Engineer: The target is a barstar (barnase inhibitor) domain-containing protein from Propionibacteriales, possibly just one domain of it.

Target sequence: MVGPGGSSRAPRGSTTGPRTTTRRSRGSRGEGDVSGLAALLARRTPPGIYSWHAGFDVADVRHTVEHAGWAFAHVDGLTGQTKADFLRRVGEALDFPDWYGQNFDALADCLSDVDGGEGTVLLWDGWGPFAREAPRAFSVALSVLGGRVNADRGAPFAVLLRGEGPAVAGVEPLD

Starting minibinder: NYSPKFKKFMEVVEELKSKGKLTDSDIKKVKEIMDEIKGKSIEEQEKILSEHEDFDPDDLKYYLQ

Analyst: All the structures and binding outcomes here are computed, not measured.

Engineer: Would changing the binder's glutamate 53 to serine, aspartate 59 to glycine, lysine 61 to methionine and tyrosine 62 to methionine make predicted binding worse or better?

Analyst: Far worse, with no reliable pose. In the starting design, Glu53 and Asp59 hold target Lys83, Lys61 pairs with target Asp105, and Tyr62 covers target Phe104, Val140 and Val144. Any of these substitutions could be responsible.

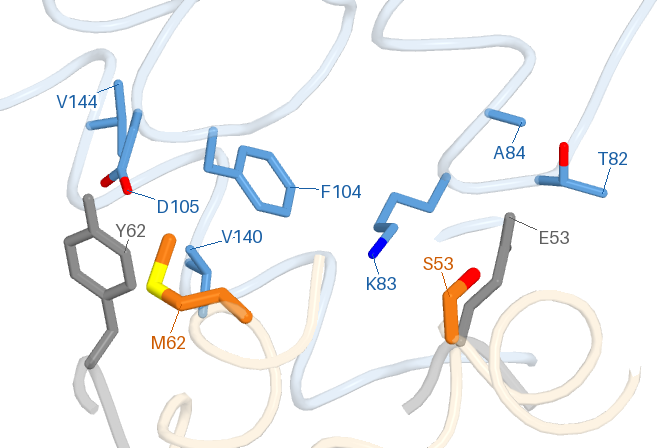
Tyrosine 62 to methionine and glutamate 53 to serine, overlaid on the earlier pose near target Lys83, Phe104 and Asp105, with old side chains gray, new ones orange and target residues blue. Dashes in these pictures mark polar contacts in a single prediction; some don't hold up in repeat predictions, and the text doesn't count them.

Engineer: Is lysine 61 to threonine harmful or helpful to the modelled complex?

Analyst: Harmful, and the pose becomes uncertain. Short, neutral threonine cannot make Lys61's salt bridge with target Asp105, which probably explains it.

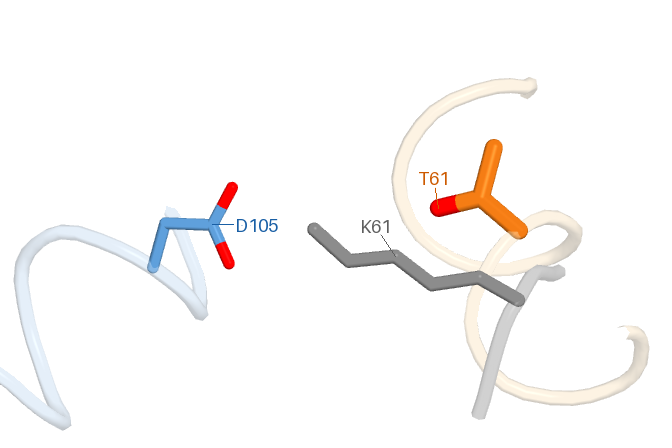
Lysine 61 to threonine, with target Asp105.

Engineer: How does aspartate 56 to serine fare against the incumbent, our best design so far?

Analyst: Far worse in prediction, with no dependable placement. Asp56 forms a salt bridge from a binder loop to target Lys83. Serine is polar but uncharged, so the charge seems to matter.

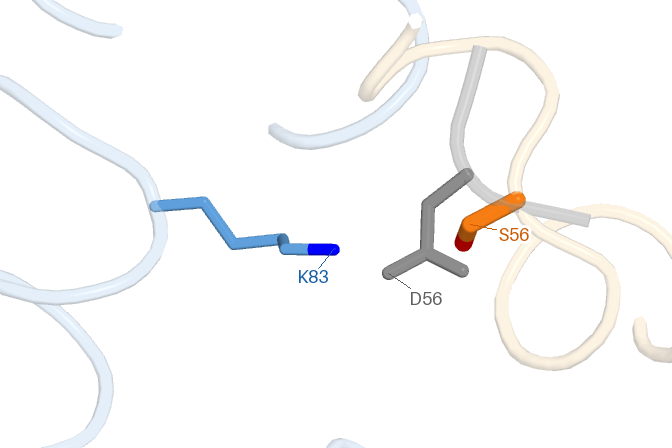
Aspartate 56 to serine, with target Lys83.

Engineer: Would glutamate 53 to phenylalanine weaken or strengthen predicted binding?

Analyst: Weaken it greatly, leaving the pose unresolved. Glu53 rests on target Lys83 and hydrogen-bonds to the backbone there and at Ala84. A phenyl ring cannot supply those bonds, a likely cause.

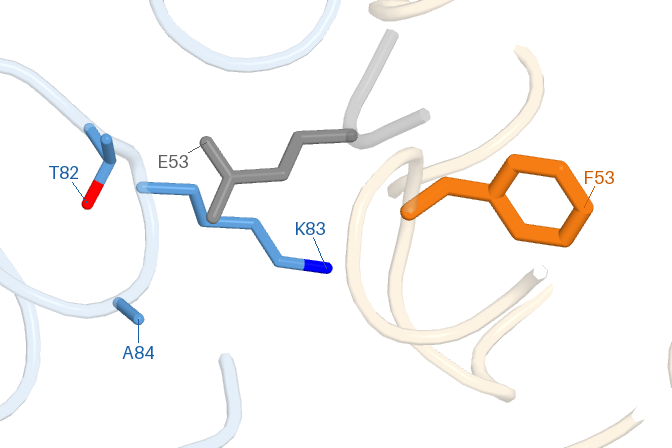
Glutamate 53 to phenylalanine, overlaid on the earlier pose beside target Lys83 and Ala84.

Engineer: Is combining leucine 22 to arginine, aspartate 26 to glutamate, glutamate 53 to arginine and lysine 61 to glutamine harmful or helpful?

Analyst: Very harmful in the model, which finds no convincing pose. Leu22 only grazes target Arg136, while Asp26 forms a salt bridge with it. The new arginines may repel target Arg136 and Lys83, and Gln61 lacks a charge for target Asp105.

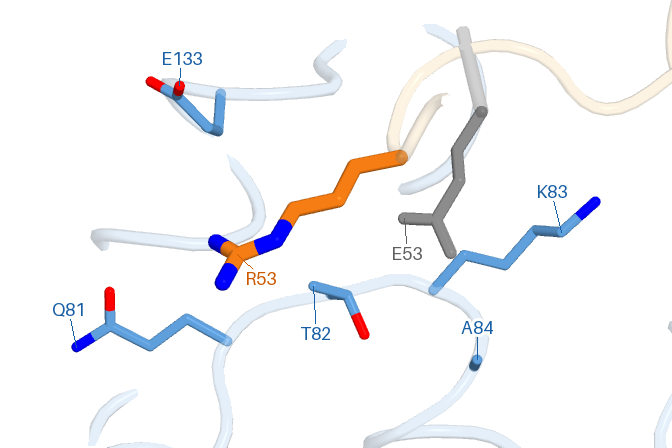
Glutamate 53 to arginine, overlaid on the earlier pose near target Lys83 and Ala84.

Engineer: How does a mutant with lysine 21 to glycine, aspartate 26 to proline, aspartate 54 to methionine and lysine 61 to arginine fare?

Analyst: Far worse computationally, without a trustworthy pose. Lys21 is peripheral and Arg61 keeps its charge, but the acids that pair with target Arg136, Asp26 and Asp54, are gone. Proline may also distort the second helix.

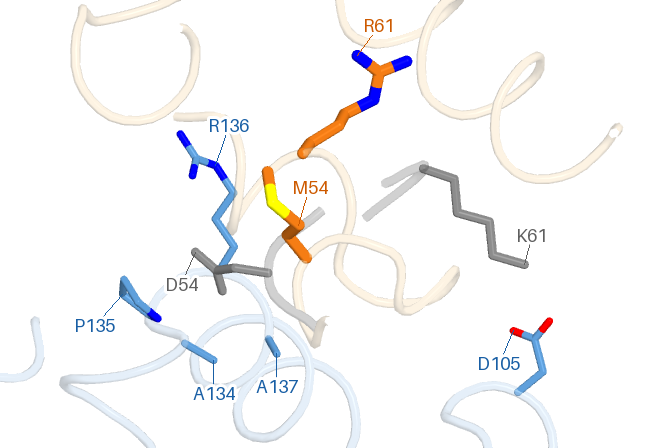
Aspartate 54 to methionine and lysine 61 to arginine, overlaid on the earlier pose near target Arg136 and Asp105.

Engineer: Would lysine 21 to aspartate, aspartate 54 to threonine, phenylalanine 55 to glutamate and tyrosine 62 to isoleucine make predicted binding worse or better?

Analyst: Far worse, and the placement is unclear. Lys21 and Phe55 merely brush target Arg136. Likelier causes are the loss of Asp54's charge, or of Tyr62's broad ring and its hydrogen bond to target Asp105.

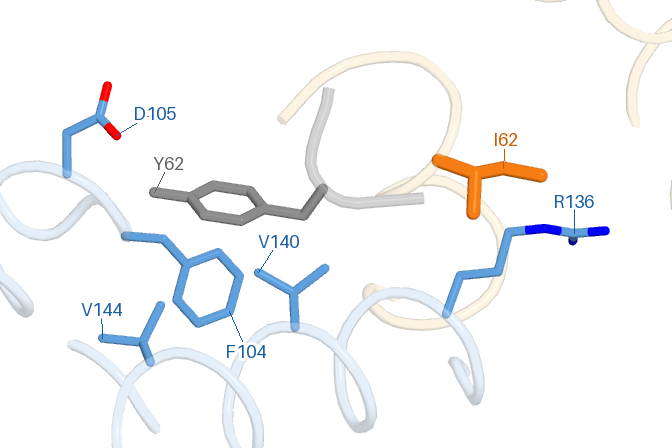
Aromatic-to-aliphatic substitution tyrosine 62 to isoleucine, overlaid on the earlier pose near target Phe104, Asp105 and Val140.

Engineer: Is lysine 29 to glutamate harmful or helpful?

Analyst: Very helpful in prediction, so this mutant becomes the incumbent. Neither side chain makes a lasting target contact from the second helix, so contacts don't explain it. A more negative surface may suit the region around target Arg136.

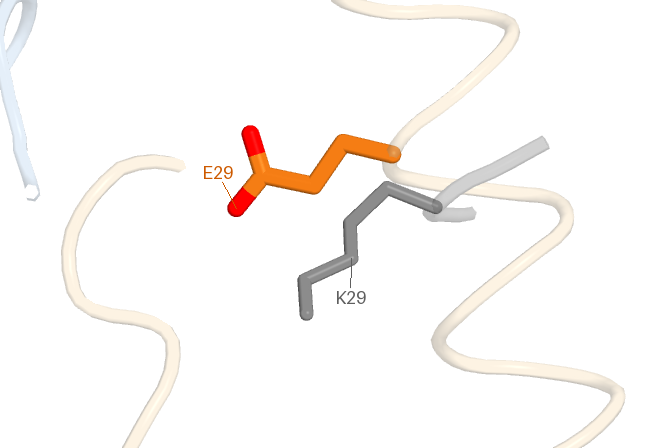
Lysine 29 to glutamate, with no target residue close enough to draw.

Engineer: How does lysine 61 to tyrosine fare against that incumbent?

Analyst: Far worse, by prediction, with no credible pose. Like threonine, tyrosine offers a hydroxyl but no positive charge, which again suggests the salt bridge to target Asp105 matters.

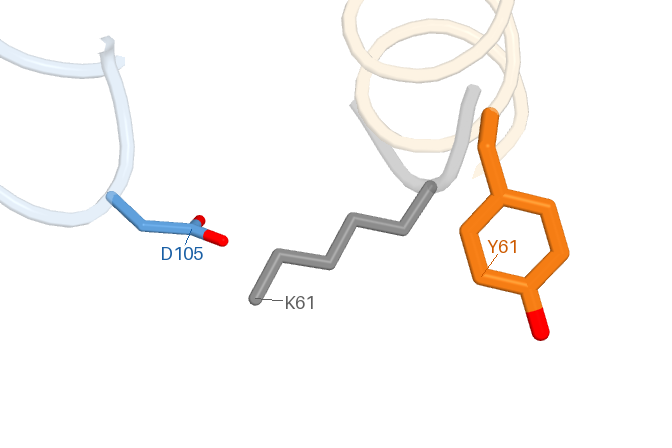
Lysine 61 to tyrosine, with target Asp105.

Engineer: Would aspartate 26 to glutamine, glutamate 53 to aspartate, aspartate 54 to phenylalanine and tyrosine 63 to phenylalanine lower or raise predicted affinity?

Analyst: Lower it sharply, with the pose in doubt. Gln26 lacks the charge for target Arg136, and the shorter Asp53 may miss the target backbone. Asp54's hydrogen bonds at target Arg136 and Ala137 and Tyr63's packing on target Arg136 and Val140 are also at stake.

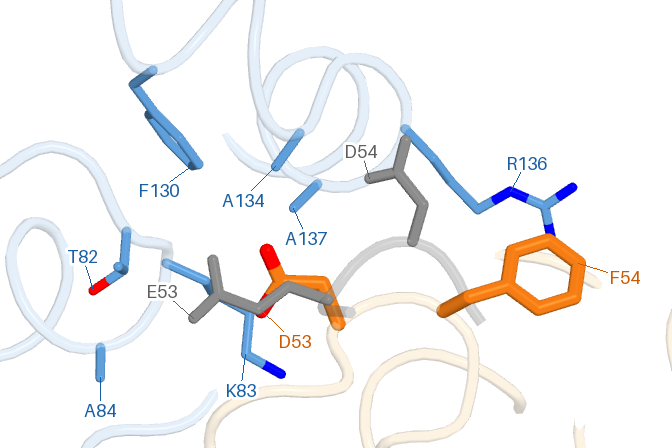
Glutamate 53 to aspartate and aspartate 54 to phenylalanine, near target Lys83, Ala84 and Arg136.

Engineer: Is the mutant with leucine 16 to alanine, glutamate 53 to isoleucine, aspartate 54 to glutamate and lysine 61 to arginine helped or harmed?

Analyst: Badly harmed in the model, and the binder shifts. Glu54 keeps Asp54's contacts, but Ala16 loses Leu16's packing on target Arg136. Ile53 leaves target Lys83 and only skims target Glu133 and Ala134, while Arg61, though positive, no longer holds target Asp105.

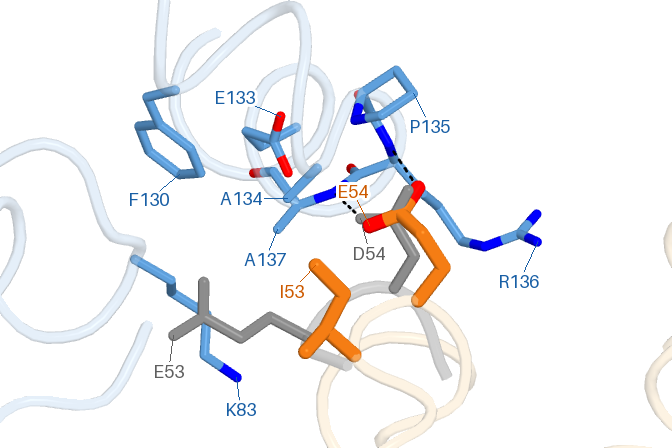
Aspartate 54 to glutamate and glutamate 53 to isoleucine, near target Lys83, Ala134 and Arg136.

Engineer: How do leucine 16 to phenylalanine, aspartate 26 to glutamate, aspartate 54 to alanine and aspartate 59 to glycine fare together?

Analyst: Far worse in prediction, with no settled pose. The first three alter residues touching target Arg136, and Gly59 has no side chain for target Lys83 or Phe104. Their effects can't be separated.

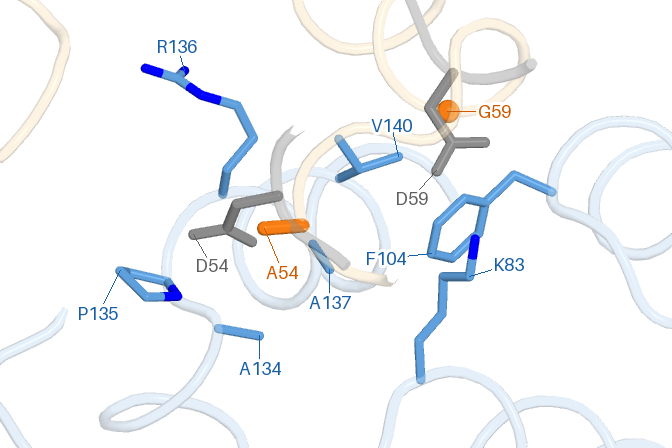
Aspartate 54 to alanine and aspartate 59 to glycine, near target Lys83, Phe104 and Arg136.

Engineer: Would leucine 16 to proline make predicted binding worse or better?

Analyst: Far worse, and no clear pose emerges. Leu16 packs on target Arg136 from the first helix. Proline probably loses that packing and may kink the helix.

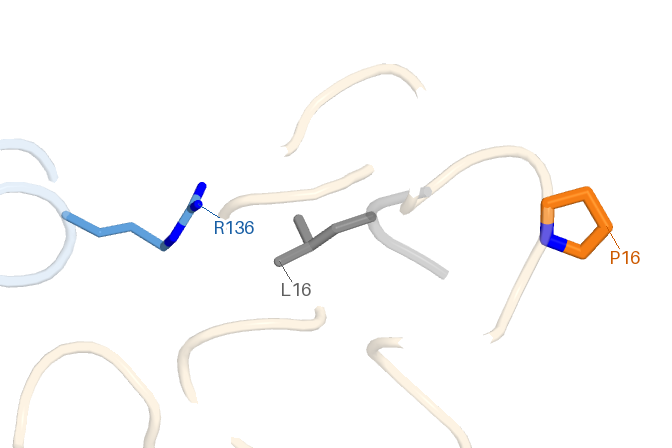
Leucine 16 to proline, overlaid on the earlier pose beside target Arg136.

Engineer: Is aspartate 59 to glutamate harmful or helpful?

Analyst: Very harmful to the computed complex, whose arrangement becomes unreliable. Asp59 pairs with target Lys83 while resting on target Phe104. The charge is unchanged, so the extra length seems to fit poorly.

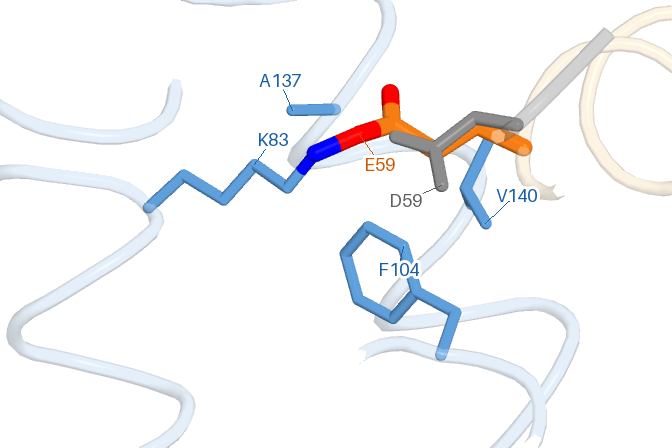
Aspartate 59 to glutamate, with target Lys83, Phe104 and Val140.

Engineer: How does leucine 16 to glutamate fare?

Analyst: Far worse in the model, with no firm placement. An acid might seem a natural partner for target Arg136, but taken with the proline result, this suggests that leucine's nonpolar packing, or its support of the binder's fold, matters more.

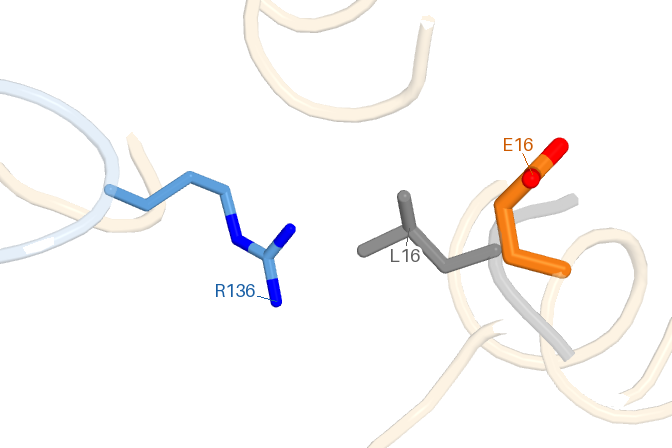
Leucine 16 to glutamate, overlaid on the earlier pose beside target Arg136.

Engineer: Would leucine 16 to tryptophan, glutamate 53 to isoleucine, aspartate 54 to methionine and aspartate 56 to glutamine weaken or strengthen predicted binding?

Analyst: Weaken it greatly, leaving the pose undetermined. The loop gives up acids that engage target Lys83 and Arg136, and bulky tryptophan may not fit Leu16's space.

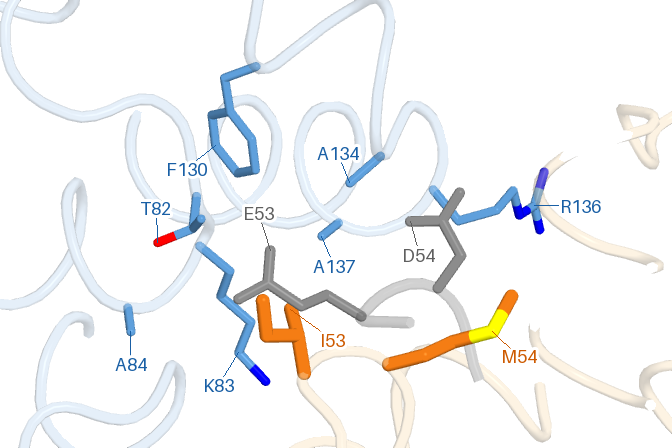
Aspartate 54 to methionine and glutamate 53 to isoleucine, near target Lys83, Ala84 and Arg136.

Engineer: Is combining glutamate 15 to lysine, glutamate 29 to aspartate, phenylalanine 55 to isoleucine and tyrosine 63 to leucine harmful or helpful?

Analyst: Helpful in prediction, making this the new incumbent. The pose shifts, and target Arg136 gains salt bridges from Asp29 and Asp54, plus packing from Ile55 and Leu60. Leu63 lies on target Ser139 and Val140, where Tyr63 touched Arg136 and Val140, and Asp59 now reaches that valine too.

Position 15 makes no lasting contact either way, and Glu53 lets go of target Thr82 and Lys83. Enclosing the arginine may outweigh that loss, though no single substitution can take the credit.

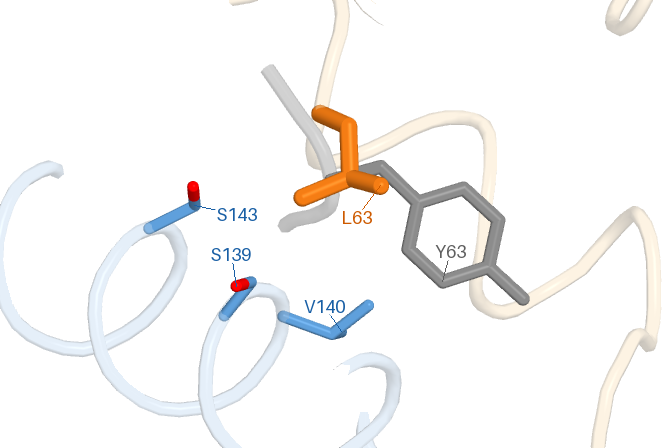
Tyrosine 63 to leucine, with the earlier binder overlaid on this mutant's pose near target Ser139, Val140 and Ser143.

Engineer: How does aspartate 59 to glutamate fare in this incumbent?

Analyst: Far worse, as predicted for the earlier design too. Glu59 keeps the salt bridge to target Lys83 and the packing on target Phe104, but loses target Val140. Again, the shorter acid seems to fit better.

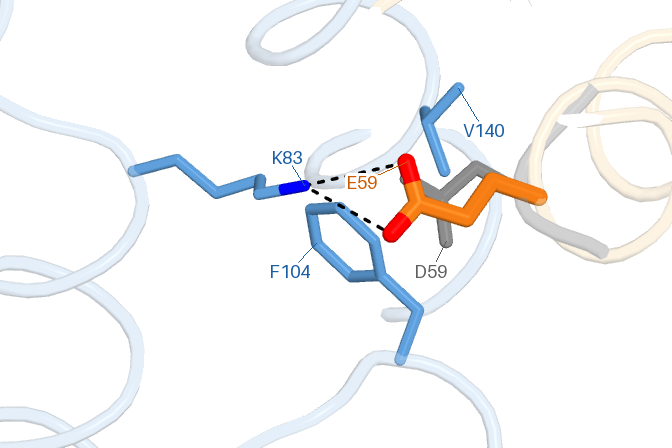
Aspartate 59 to glutamate, beside target Lys83, Phe104 and Val140.

Engineer: Would aspartate 54 to glutamate make predicted binding worse or better?

Analyst: Worse. Asp54 holds target Arg136 through a salt bridge and a backbone hydrogen bond, whereas Glu54 hardly meets it. Glutamate kept this position's contacts in an earlier mutant, so the length problem may be specific to this pose.

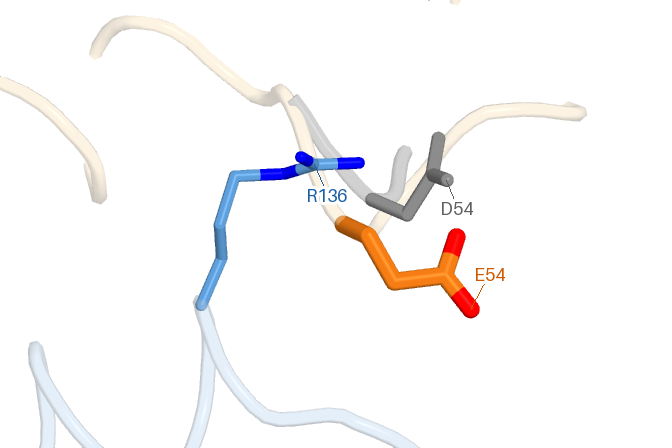
Aspartate 54 to glutamate, with target Arg136.

Engineer: Which design is best overall, and what does this target want?

Analyst: The best carries glutamate 15 to lysine, lysine 29 to aspartate, phenylalanine 55 to isoleucine and tyrosine 63 to leucine. It is predicted to bind far better than the start, with a confidently modelled interface.

Final sequence: NYSPKFKKFMEVVEKLKSKGKLTDSDIKDVKEIMDEIKGKSIEEQEKILSEHEDIDPDDLKYLLQ

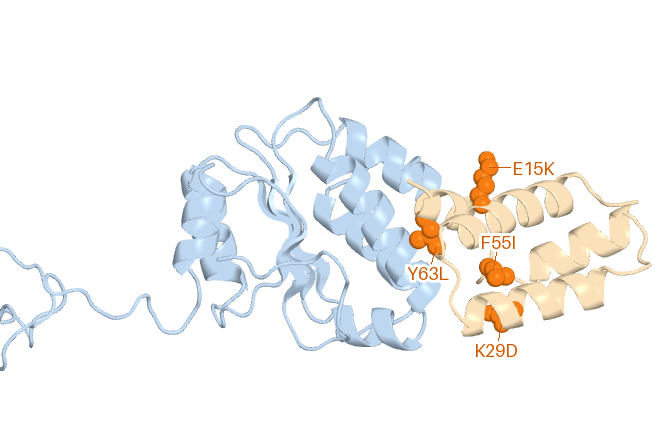
The final complex, with the target pale blue, the binder pale orange and side chains that differ from the start as orange spheres.

Analyst: The predictions favor surrounding target Arg136 with the binder's Asp26, Asp29 and Asp54, while nonpolar Ile55 and Leu60 pack against it. They favor a short acid at binder position 59 for target Lys83, and lysine at 61 for target Asp105.

The target's largely nonpolar patch of Phe104, Ala108, Val140 and Val144 takes the binder's Tyr62, which also hydrogen-bonds to target Asp105, though Tyr62 is never varied alone. Binder Leu63 covers target Ser139 and Val140, and binder Gln65 hydrogen-bonds to the backbone of target Ser143.

In the binder, the predictions argue against lengthening Asp54 or Asp59 and against neutralizing Lys61. In the earlier pose, they also disfavor serine at 56, phenylalanine at 53, and proline or glutamate in place of Leu16.